# Mutational analysis of a minibinder against YbgC

The target was the acyl-CoA thioesterase YbgC from Pseudomonadota.

Target sequence: MSRVPGVNFVLPIRVYYEDTDAAGVVYYASYLKFLERARTEWLRALGYEQRRLAGDFGVAFVARSISAEYLKPALLDDLLNVSSTIESVGRVQVVFGQNVLRESAQGVELLLTAKMRVACVDSARMKAAAMPEDVFQTFRILTSNRTGNRA

Starting binder sequence: SEAEFEARKKAAKENAAFIKKLMKEGTPPARRVAKVAVEQTLPKVEKLLKKKADEELKKLEKALQEMKKKLNQ

Computed backbone of the complex, before any changes:
């Protein structure tokens, strides 16, 4: 199997009323927030708080595009696991693969799968910038498809 | 189920081997990835041990806690 162990990050998120419509179904926009929190918390765990990236490195990561498949609805009170991997990394962008899963007594359900392209930008000008070398090497270690085309 | 327990146990063992490899490499990026991997793996092992006593997992948990201590120095 081509997957490198230990390269994914899982963030548990409880669905609250604020995330759902009147029928208790999670809004499409709420998934975007869940995905962003998961990426943010992964970076934080790796030592890259947003203030540190801007202050120490002069860069920020900004979302550029997403493709997502909504497979099953998430509902009020669900406990979701948002799983994130790095599918590819270049000098100025990184592609995250992200899944939203629901665990229950019946097993694990995939609710959403997404690819999220995120650019590294100069925080003052908001133009493409090379990732700091330390960040780039960290993302390279985490890249689940660095040998890639067979995964 | 027993199959699910064994699959999760296998995954934790693979994660531990990866963490050990990164700690031997020792670069700052490798150490940061290893630290996150320990933090993601330890709770999974603890949860499995709550469901079923397992001597191999107990040894793995102890080893992961030692790795965590070294990575936090």
């Amino acid at each position: 199997m081509s997957r490198v162990p230990g390269v994914n990050f899982v963030l548990p998120i409880r669905v609250y009323y604020e995330d759902t419509d009147a029928a208790g179904v999670v809004y499409y926009a709420s998934y975007l927030k869940f995905l962003e929190r998961a990426r943010t918390e992964w970076l934080r765990a790796l030592g890259y708080e947003q203030r540190r990236l801007a202050g120490d490195f002069g860069v920020a990561f900004v979302a550029r595009s997403i493709s997502a498949e909504y497979l099953k609805p998430a509902l009020l009170d669900d406990l979701l696991n948002v799983s994130s991997t790095i599918e590819s990394v270049g000098r100025v962008q990184v592609v995250f693969g992200q899944n939203v899963l629901r665990e229950s007594a019946q097993g694990v359900e995939l609710l959403l799968t997404a690819k999220m392209r995120v650019a590294c930008v100069d925080s003052a000008r908001m133009k493409a910038a090379a990732m700091p070398e330390d960040v780039f090497q960290t993302f390279r270690i985490l890249t689940s498809n660095r040998t890639g085309n067979r995964a | 189920s027993e199959a699910e327990f064994e699959a999760r146990k296998k995954a934790a063992k693979e994660n531990a081997a990866f963490i050990k490899k990164l700690m031997k490499e020792g670069t700052p990026p490798a150490r940061r990835v290893a630290k996150v991997a320990v933090e993601q793996t330890l709770p999974k092992v603890e949860k499995l041990l709550k469901k079923k006593a397992d001597e191999e997992l107990k040894k793995l948990e102890k080893a992961l806690q030692e790795m965590k201590k070294k990575l936090n120095q």

Nothing was measured at the bench: all structures and effects on binding described here were computed by a predictive model.

1. The first mutant combined Arg8 to Asn, Phe18 to Thr, Arg32 to Leu and Val36 to Phe, and was predicted to bind far worse than its parent, the starting design. It could not be placed reliably on the target. In the parent, Arg8 formed a salt bridge with target Glu103, and Phe18 lay against target Val4 to Val7. Arg32 bonded to target Tyr48 and Asp134, while Val36 packed against target Phe9, Ala45 and Leu46. With all these sites changed together, no single mutation could be blamed.

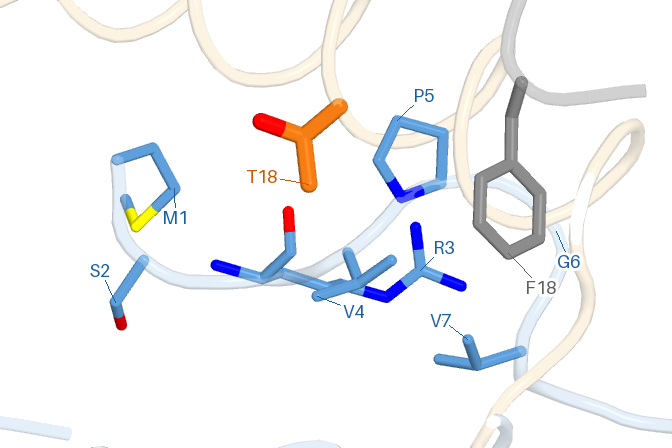
Phe18 to Thr, overlaid on the parent's pose beside target Met1 to Val7, with the old side chain gray, the new one orange and target residues blue. Throughout, dashed lines are the polar contacts of just the one model drawn; the text follows the consensus of the predictions, so the two can differ.

2. Phe18 to Lys, in helix 1, was predicted to improve binding. The aromatic ring had covered target Val4, Pro5, Gly6 and Val7, whereas the lysine packed only against Val4. A flexible chain with a charged tip may suit this loop near the target's N-terminus, although the smaller contact did not itself explain the gain. This mutant became the parent.

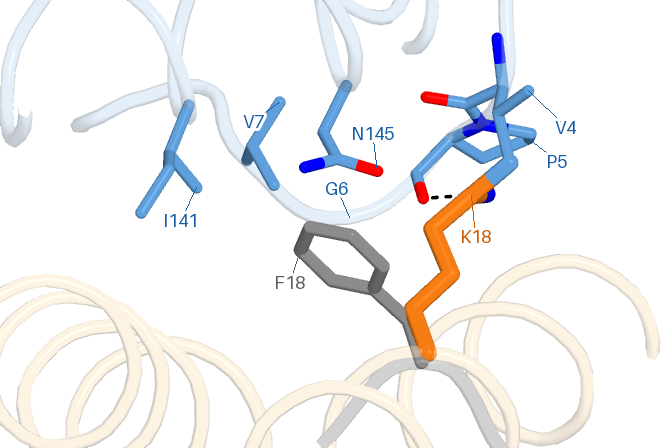
Phe18 to Lys, with target Val4 to Val7, Ile141 and Asn145.

3. Lys35 to Arg left predicted affinity essentially unchanged. Neither side chain at this helix 2 position made lasting contact with the target, and the positive charge was preserved. The parent was retained.

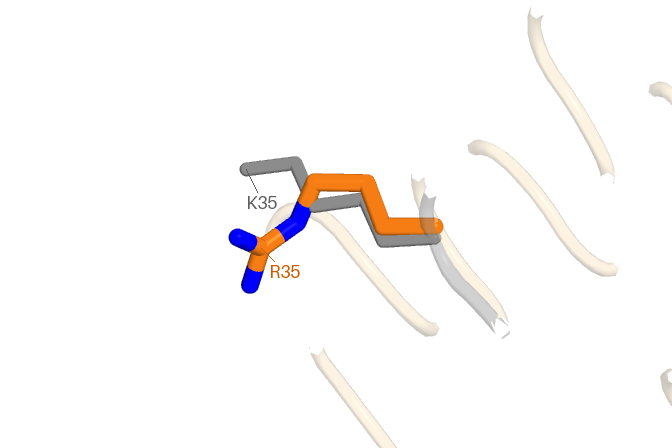
Lys35 to Arg, with no target residue near enough to be shown.

4. With Lys13 to Gln, the binder was expected to bind about as well as before. This helix 1 residue did not engage the target in either form, so its charge appeared to matter little. The mutation was not kept.

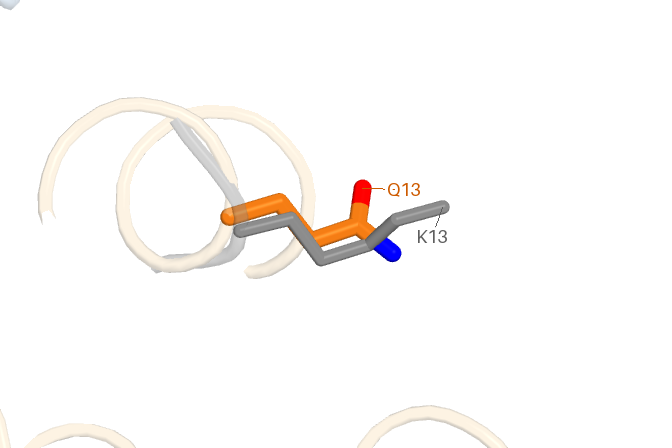
Lys13 to Gln, with no target residue within drawing distance.

5. Lys18 to Ile, Ala30 to Asn, Val33 to Ala and Val36 to Ile together caused a large decrease in predicted affinity, and no dependable pose emerged. Lys18 had rested on target Val4, and Ala30 had grazed target Ile141. Val33 had packed against target Ile141 and Leu142, and Val36 against the patch around target Phe9. Shrinking one valine while enlarging the other may have spoiled the hydrophobic fit of helix 2, but the effects were not separable.

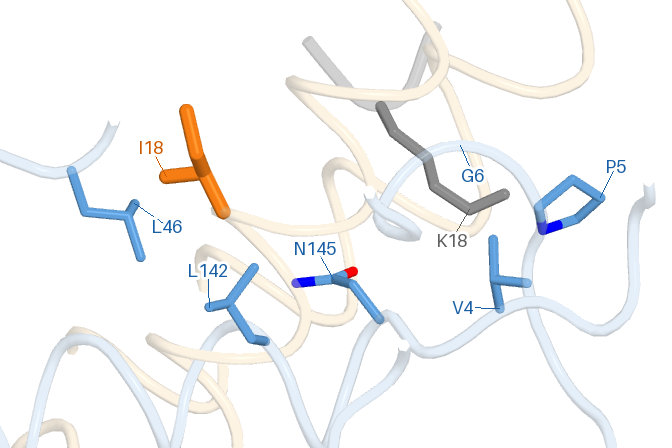
Lys18 to Ile, overlaid on the parent's pose, with target Val4 to Gly6, Leu46, Leu142 and Asn145.

6. Gln40 to Trp was predicted to weaken binding greatly. The glutamine, in helix 2, had packed against target Phe9 and hydrogen-bonded to the backbone of target Val10. Tryptophan only packed against Val10, and the salt bridge from binder Arg8 to target Glu103 also disappeared. This target strand seemed to favor a slender amide able to pair with its backbone over a bulky ring.

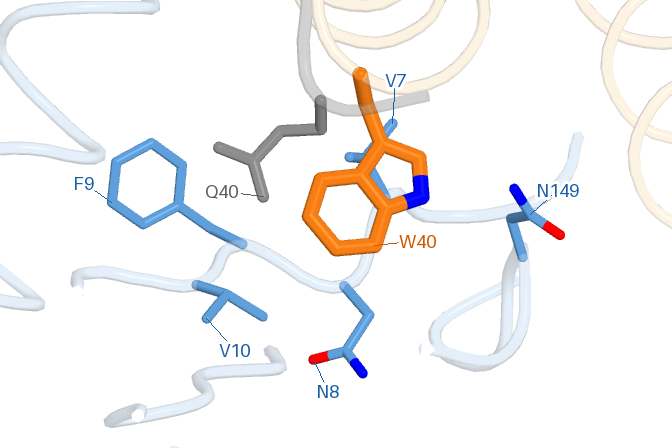
Gln40 to Trp, with target Val7 to Val10 and Asn149.

7. A mutant carrying Glu14 to Asp, Pro29 to Ile, Val36 to Ala and Lys47 to Asn was expected to be a much weaker binder, and its position on the target was uncertain. In the parent, Glu14 lay against target Pro5, Pro29 against target Gln137 and Thr138, and Lys47 paired with target Glu103. Alanine would probably underfill the hydrophobic site of Val36, though any of the mutations could have contributed.

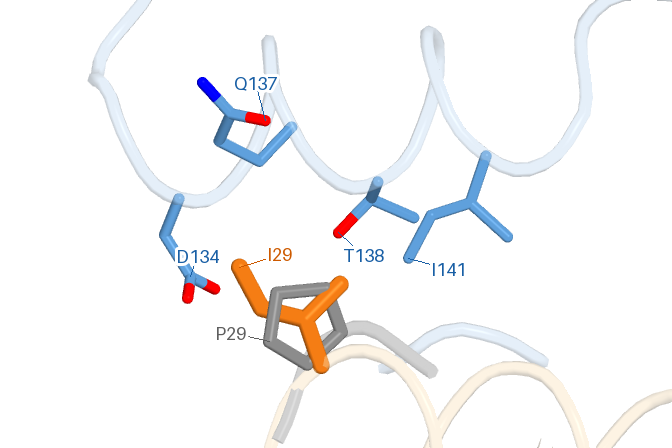
Pro29 to Ile, with target Asp134, Gln137, Thr138 and Ile141.

8. Arg8 to Met had no appreciable effect on predicted binding. The salt bridge from helix 1 to target Glu103 was lost, and methionine found no steady partner in its place. That ion pair therefore appeared dispensable, and its loss was unlikely to explain mutant 6. The parent was unchanged.

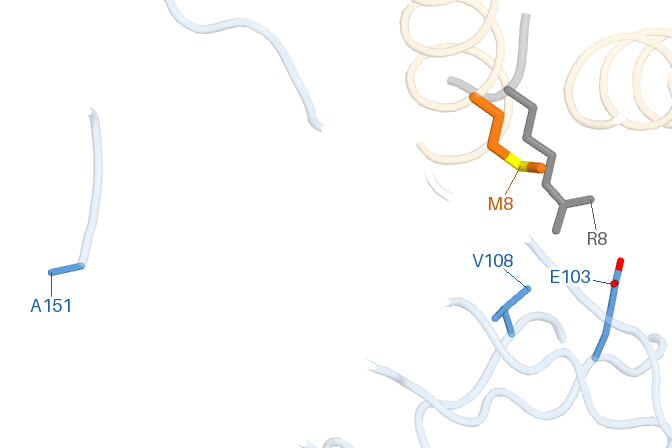
Arg8 to Met, with target Glu103, Val108 and Ala151.

9. When Glu4 to Met, Arg8 to Gly, Glu25 to Asp and Lys35 to Arg were combined, predicted affinity increased. Glu4 had only brushed target Val108, whereas Met4 packed against target Gly107; Gly8 gave up the salt bridge to target Glu103. Glu25 had lightly touched target Ile141, but the shorter Asp25 packed against and hydrogen-bonded to target Ser2. Arg35 now bonded to the backbone of target Ala45, although the same mutation had been neutral alone.

In addition, binder Lys21 gained a hydrogen bond to the backbone of target Arg3, and binder Leu22 packed against target Val4. A firmer hold on the target's N-terminus was a plausible explanation, but no single mutation could be credited. All four were carried into the new parent.

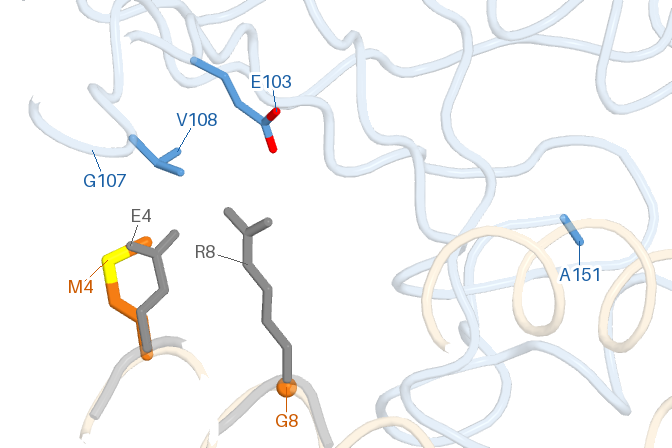
Glu4 to Met and Arg8 to Gly, with target Glu103, Gly107, Val108 and Ala151.

10. Pro28 to Arg was predicted to impair binding. The proline, early in helix 2, had no stable target contact, and arginine only just reached target Asp134. Binder Lys18 and Arg32 gained packing against target Pro5 and Tyr48, respectively, but the hydrogen bonds from binder Lys18, Lys21 and Asp25 to the target's N-terminal loop were lost. In this parent, those losses apparently outweighed the gains, and the mutant was set aside.

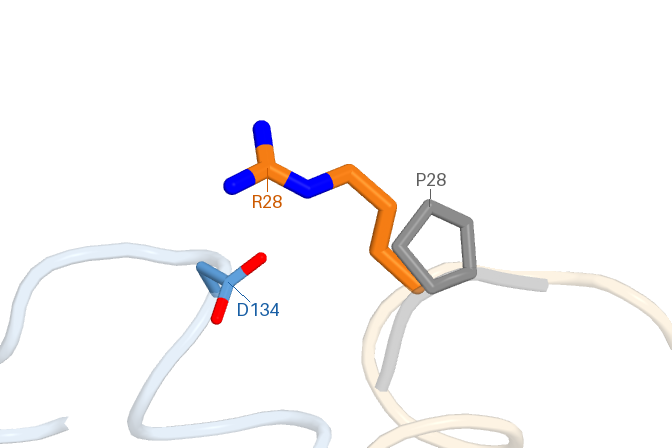
Pro28 to Arg, with target Asp134.

11. The combination of Lys21 to Met, Leu22 to Glu, Pro29 to Ala and Arg32 to Glu sharply decreased predicted affinity and left the binding mode unresolved. Lys21 and Leu22 had held target Arg3 and Val4, and Pro29 had sat against target Gln137 and Thr138. Arg32 had hydrogen-bonded to target Tyr48, Thr138 and the Leu46 backbone, and formed a salt bridge with target Asp134. Glutamate would be expected to repel that aspartate, one of several possible causes.

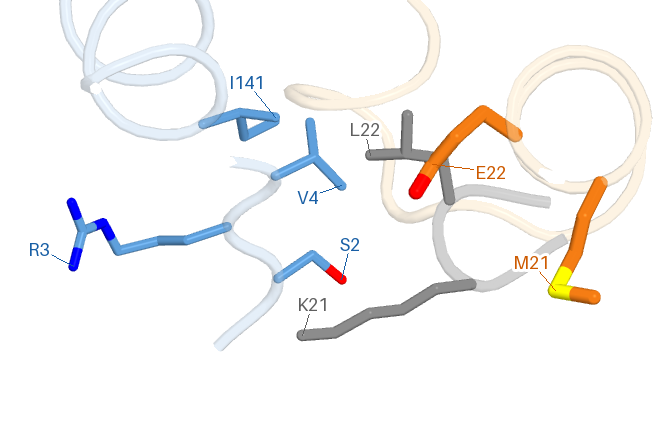
Leu22 to Glu and Lys21 to Met, overlaid on the parent's pose, with target Ser2 to Val4 and Ile141.

12. Ala30 to Tyr was predicted to bind much worse. Alanine had made only glancing contact with target Ile141, while tyrosine packed against both Ile141 and target Met1. However, binder Lys18 moved its packing from target Val4 to Pro5, and binder Lys21 and Asp25 lost their hydrogen bonds to target Arg3 and Ser2. The ring may have crowded the target's N-terminus away from helix 1.

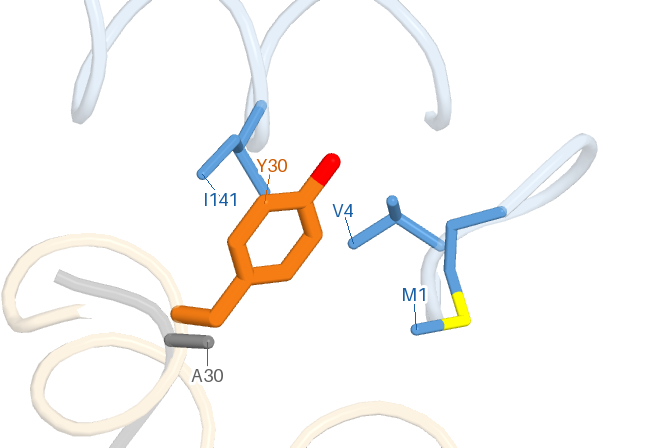
Ala30 to Tyr, with target Met1, Val4 and Ile141.

13. Ala30 to Ile also produced a large decrease in predicted affinity. No reliable pose was obtained, so new contacts could not be assessed. Although isoleucine might seem a natural partner for target Ile141, the result suggested that there was too little room for it.

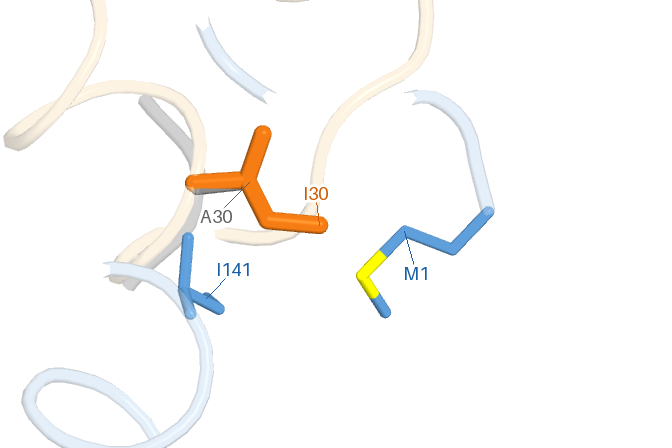
Ala30 to Ile, with target Met1 and Ile141.

14. Leu22 to Pro, Ala30 to Gly, Arg32 to Gln and Val36 to Leu were jointly predicted to impair binding severely, with no well-defined complex. Proline and glycine tend to destabilize helices, here beside target Val4 and Ile141. Glutamine could not reproduce the salt bridge to target Asp134, and leucine would alter the fit against target Phe9, Ala45 and Leu46. These explanations could not be distinguished.

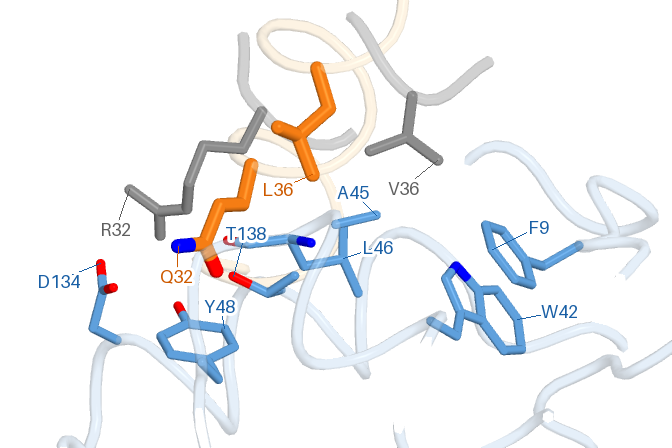
Arg32 to Gln and Val36 to Leu, overlaid on the parent's pose, with target residues including Phe9, Leu46, Tyr48 and Asp134.

15. Lys18 to Tyr, Leu22 to Ile, Asp25 to Asn and Arg32 to Glu gave what was expected to be a far weaker binder. Its placement was again unreliable. The first three mutations altered residues that had held target Ser2, Val4 and the Pro5 backbone, and the last reversed the charge facing target Asp134. Damage to either region could have been responsible.

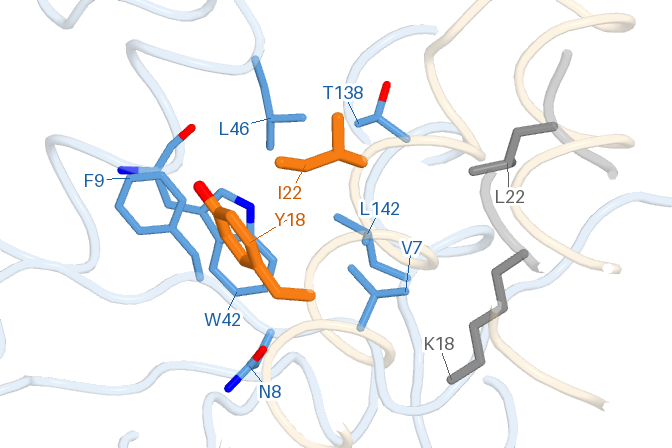
Lys18 to Tyr and Leu22 to Ile, overlaid on the parent's pose, with target residues including Val7, Phe9, Trp42 and Leu142.

16. Ala30 to Val was predicted to weaken binding markedly, and no trustworthy pose was found. Even this modest enlargement next to target Ile141 was not tolerated. Together with the tyrosine and isoleucine mutants, it pointed to a tight space, although the lower helix propensity of all three relative to alanine may also have mattered.

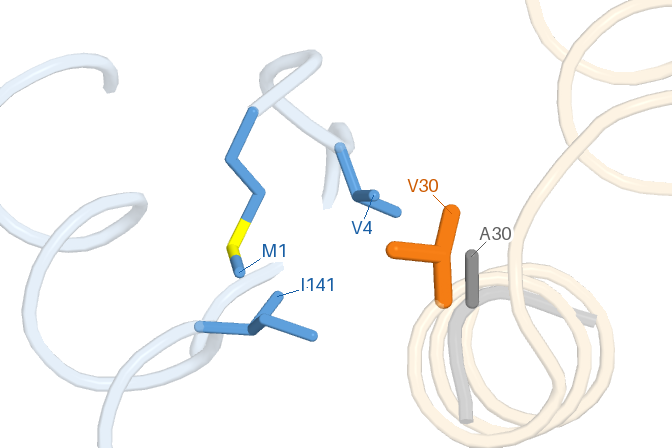
Ala30 to Val, with target Met1, Val4 and Ile141.

17. Pro28 to Arg, Ala37 to Thr, Glu55 to Pro and Glu66 to Ser were together predicted to strengthen binding. None of the original residues had steadily contacted the target. Arg28 now skimmed target Asp134 and Thr37 just touched target Val7, while positions 55 and 66, in helix 3, remained out of contact. Binder Arg32 gained packing against target Leu46 and Tyr48 but lost its hydrogen bond to target Thr138, and binder Lys47 lost its salt bridge to target Glu103.

These contacts did not clearly account for the gain. Pro28 to Arg had been unfavorable alone, so its effect either depended on context or was offset by the other mutations. The whole set was adopted as the parent.

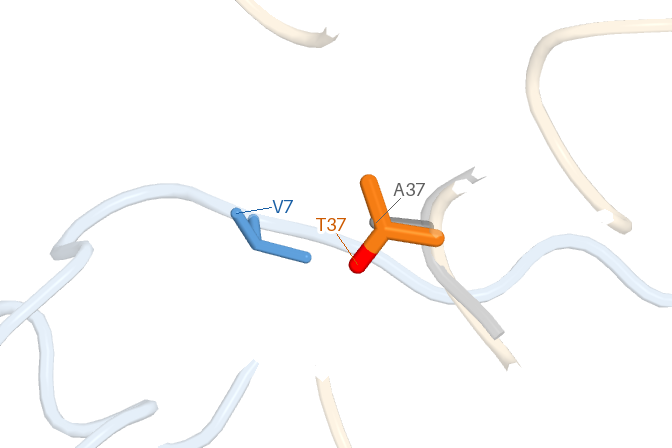
Ala37 to Thr, with target Val7.

18. With Leu22 to Ile, Pro29 to Leu, Arg32 to Gln and Gln40 to His, predicted affinity decreased steeply and the binder had no convincing position. The mutations changed the packing partners of target Val4, Gln137 and Thr138, removed the charge opposite target Asp134, and replaced the amide bonded to the backbone of target Val10. Their individual costs remained unknown.

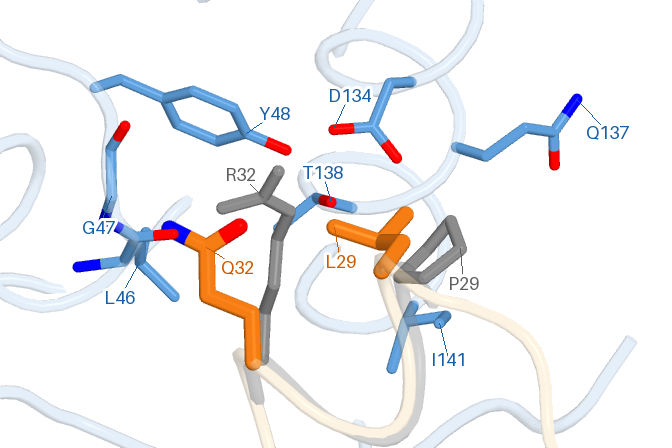
Arg32 to Gln and Pro29 to Leu, overlaid on the parent's pose, with target residues including Leu46, Tyr48, Asp134 and Thr138.

19. Leu22 to Glu, on its own, was predicted to bind far worse. Leucine had packed against target Val4; glutamate instead hydrogen-bonded to target Asn145, and the binder shifted. Binder Lys18 left target Val4 and Pro5 for Asn145, and binder Lys21 released the backbone of target Arg3. Binder Met4 gained packing against target Gly107, but this did not compensate. A charge beside Val4 apparently undid the hold on the N-terminal loop.

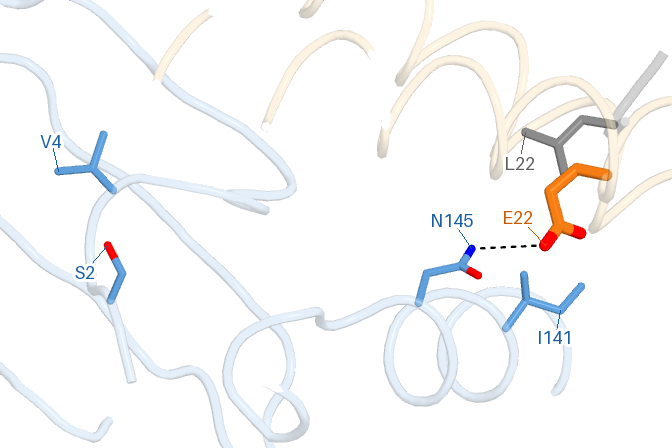
Leu22 to Glu, with target Ser2, Val4, Ile141 and Asn145.

The best design was mutant 17, which had a confidently modelled interface and was predicted to bind far better than the starting design. It carried Glu4 to Met, Arg8 to Gly, Phe18 to Lys, Glu25 to Asp, Pro28 to Arg, Lys35 to Arg, Ala37 to Thr, Glu55 to Pro and Glu66 to Ser.

Final binder sequence: SEAMFEAGKKAAKENAAKIKKLMKDGTRPARRVARVTVEQTLPKVEKLLKKKADPELKKLEKALQSMKKKLNQ

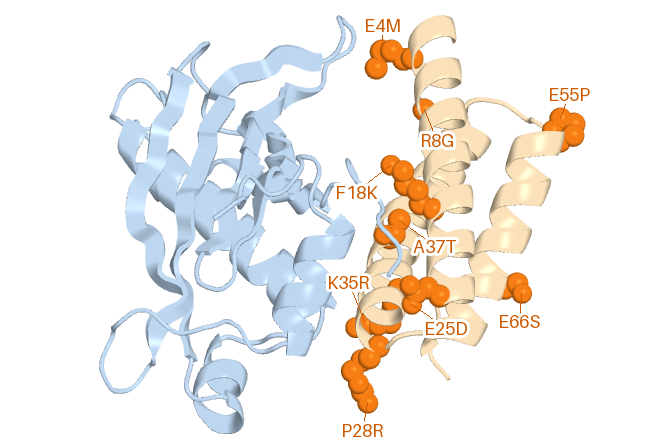
The final complex, with the target pale blue, the binder pale orange and side chains differing from the start shown as orange spheres.

Overall, the predictions favored a binder that held the target's N-terminal loop with helix 1. Lys18 packed against target Val4 and Val7 and bonded to the Pro5 backbone, Lys21 bonded to the target Arg3 backbone, and Asp25 bonded to target Ser2. Among these polar residues, position 22 called for a nonpolar side chain such as leucine against target Val4.

On helix 2, the predictions favored compact nonpolar residues: Pro29 against target Gln137 and Thr138, Val33 against target Ile141 and Leu142, and Val36 against target Phe9, Ala45 and Leu46. The long, positive Arg32 linked target Leu46, Tyr48 and Asp134. Every mutant altering these positions fared poorly, though none was changed in isolation. Gln40 supplied an amide for the backbone of target Val10.

Salt bridges to target Glu103 appeared optional. The changes most clearly disfavored were enlarging Ala30, placing an acidic residue at position 22 and introducing a bulky aromatic ring at position 40.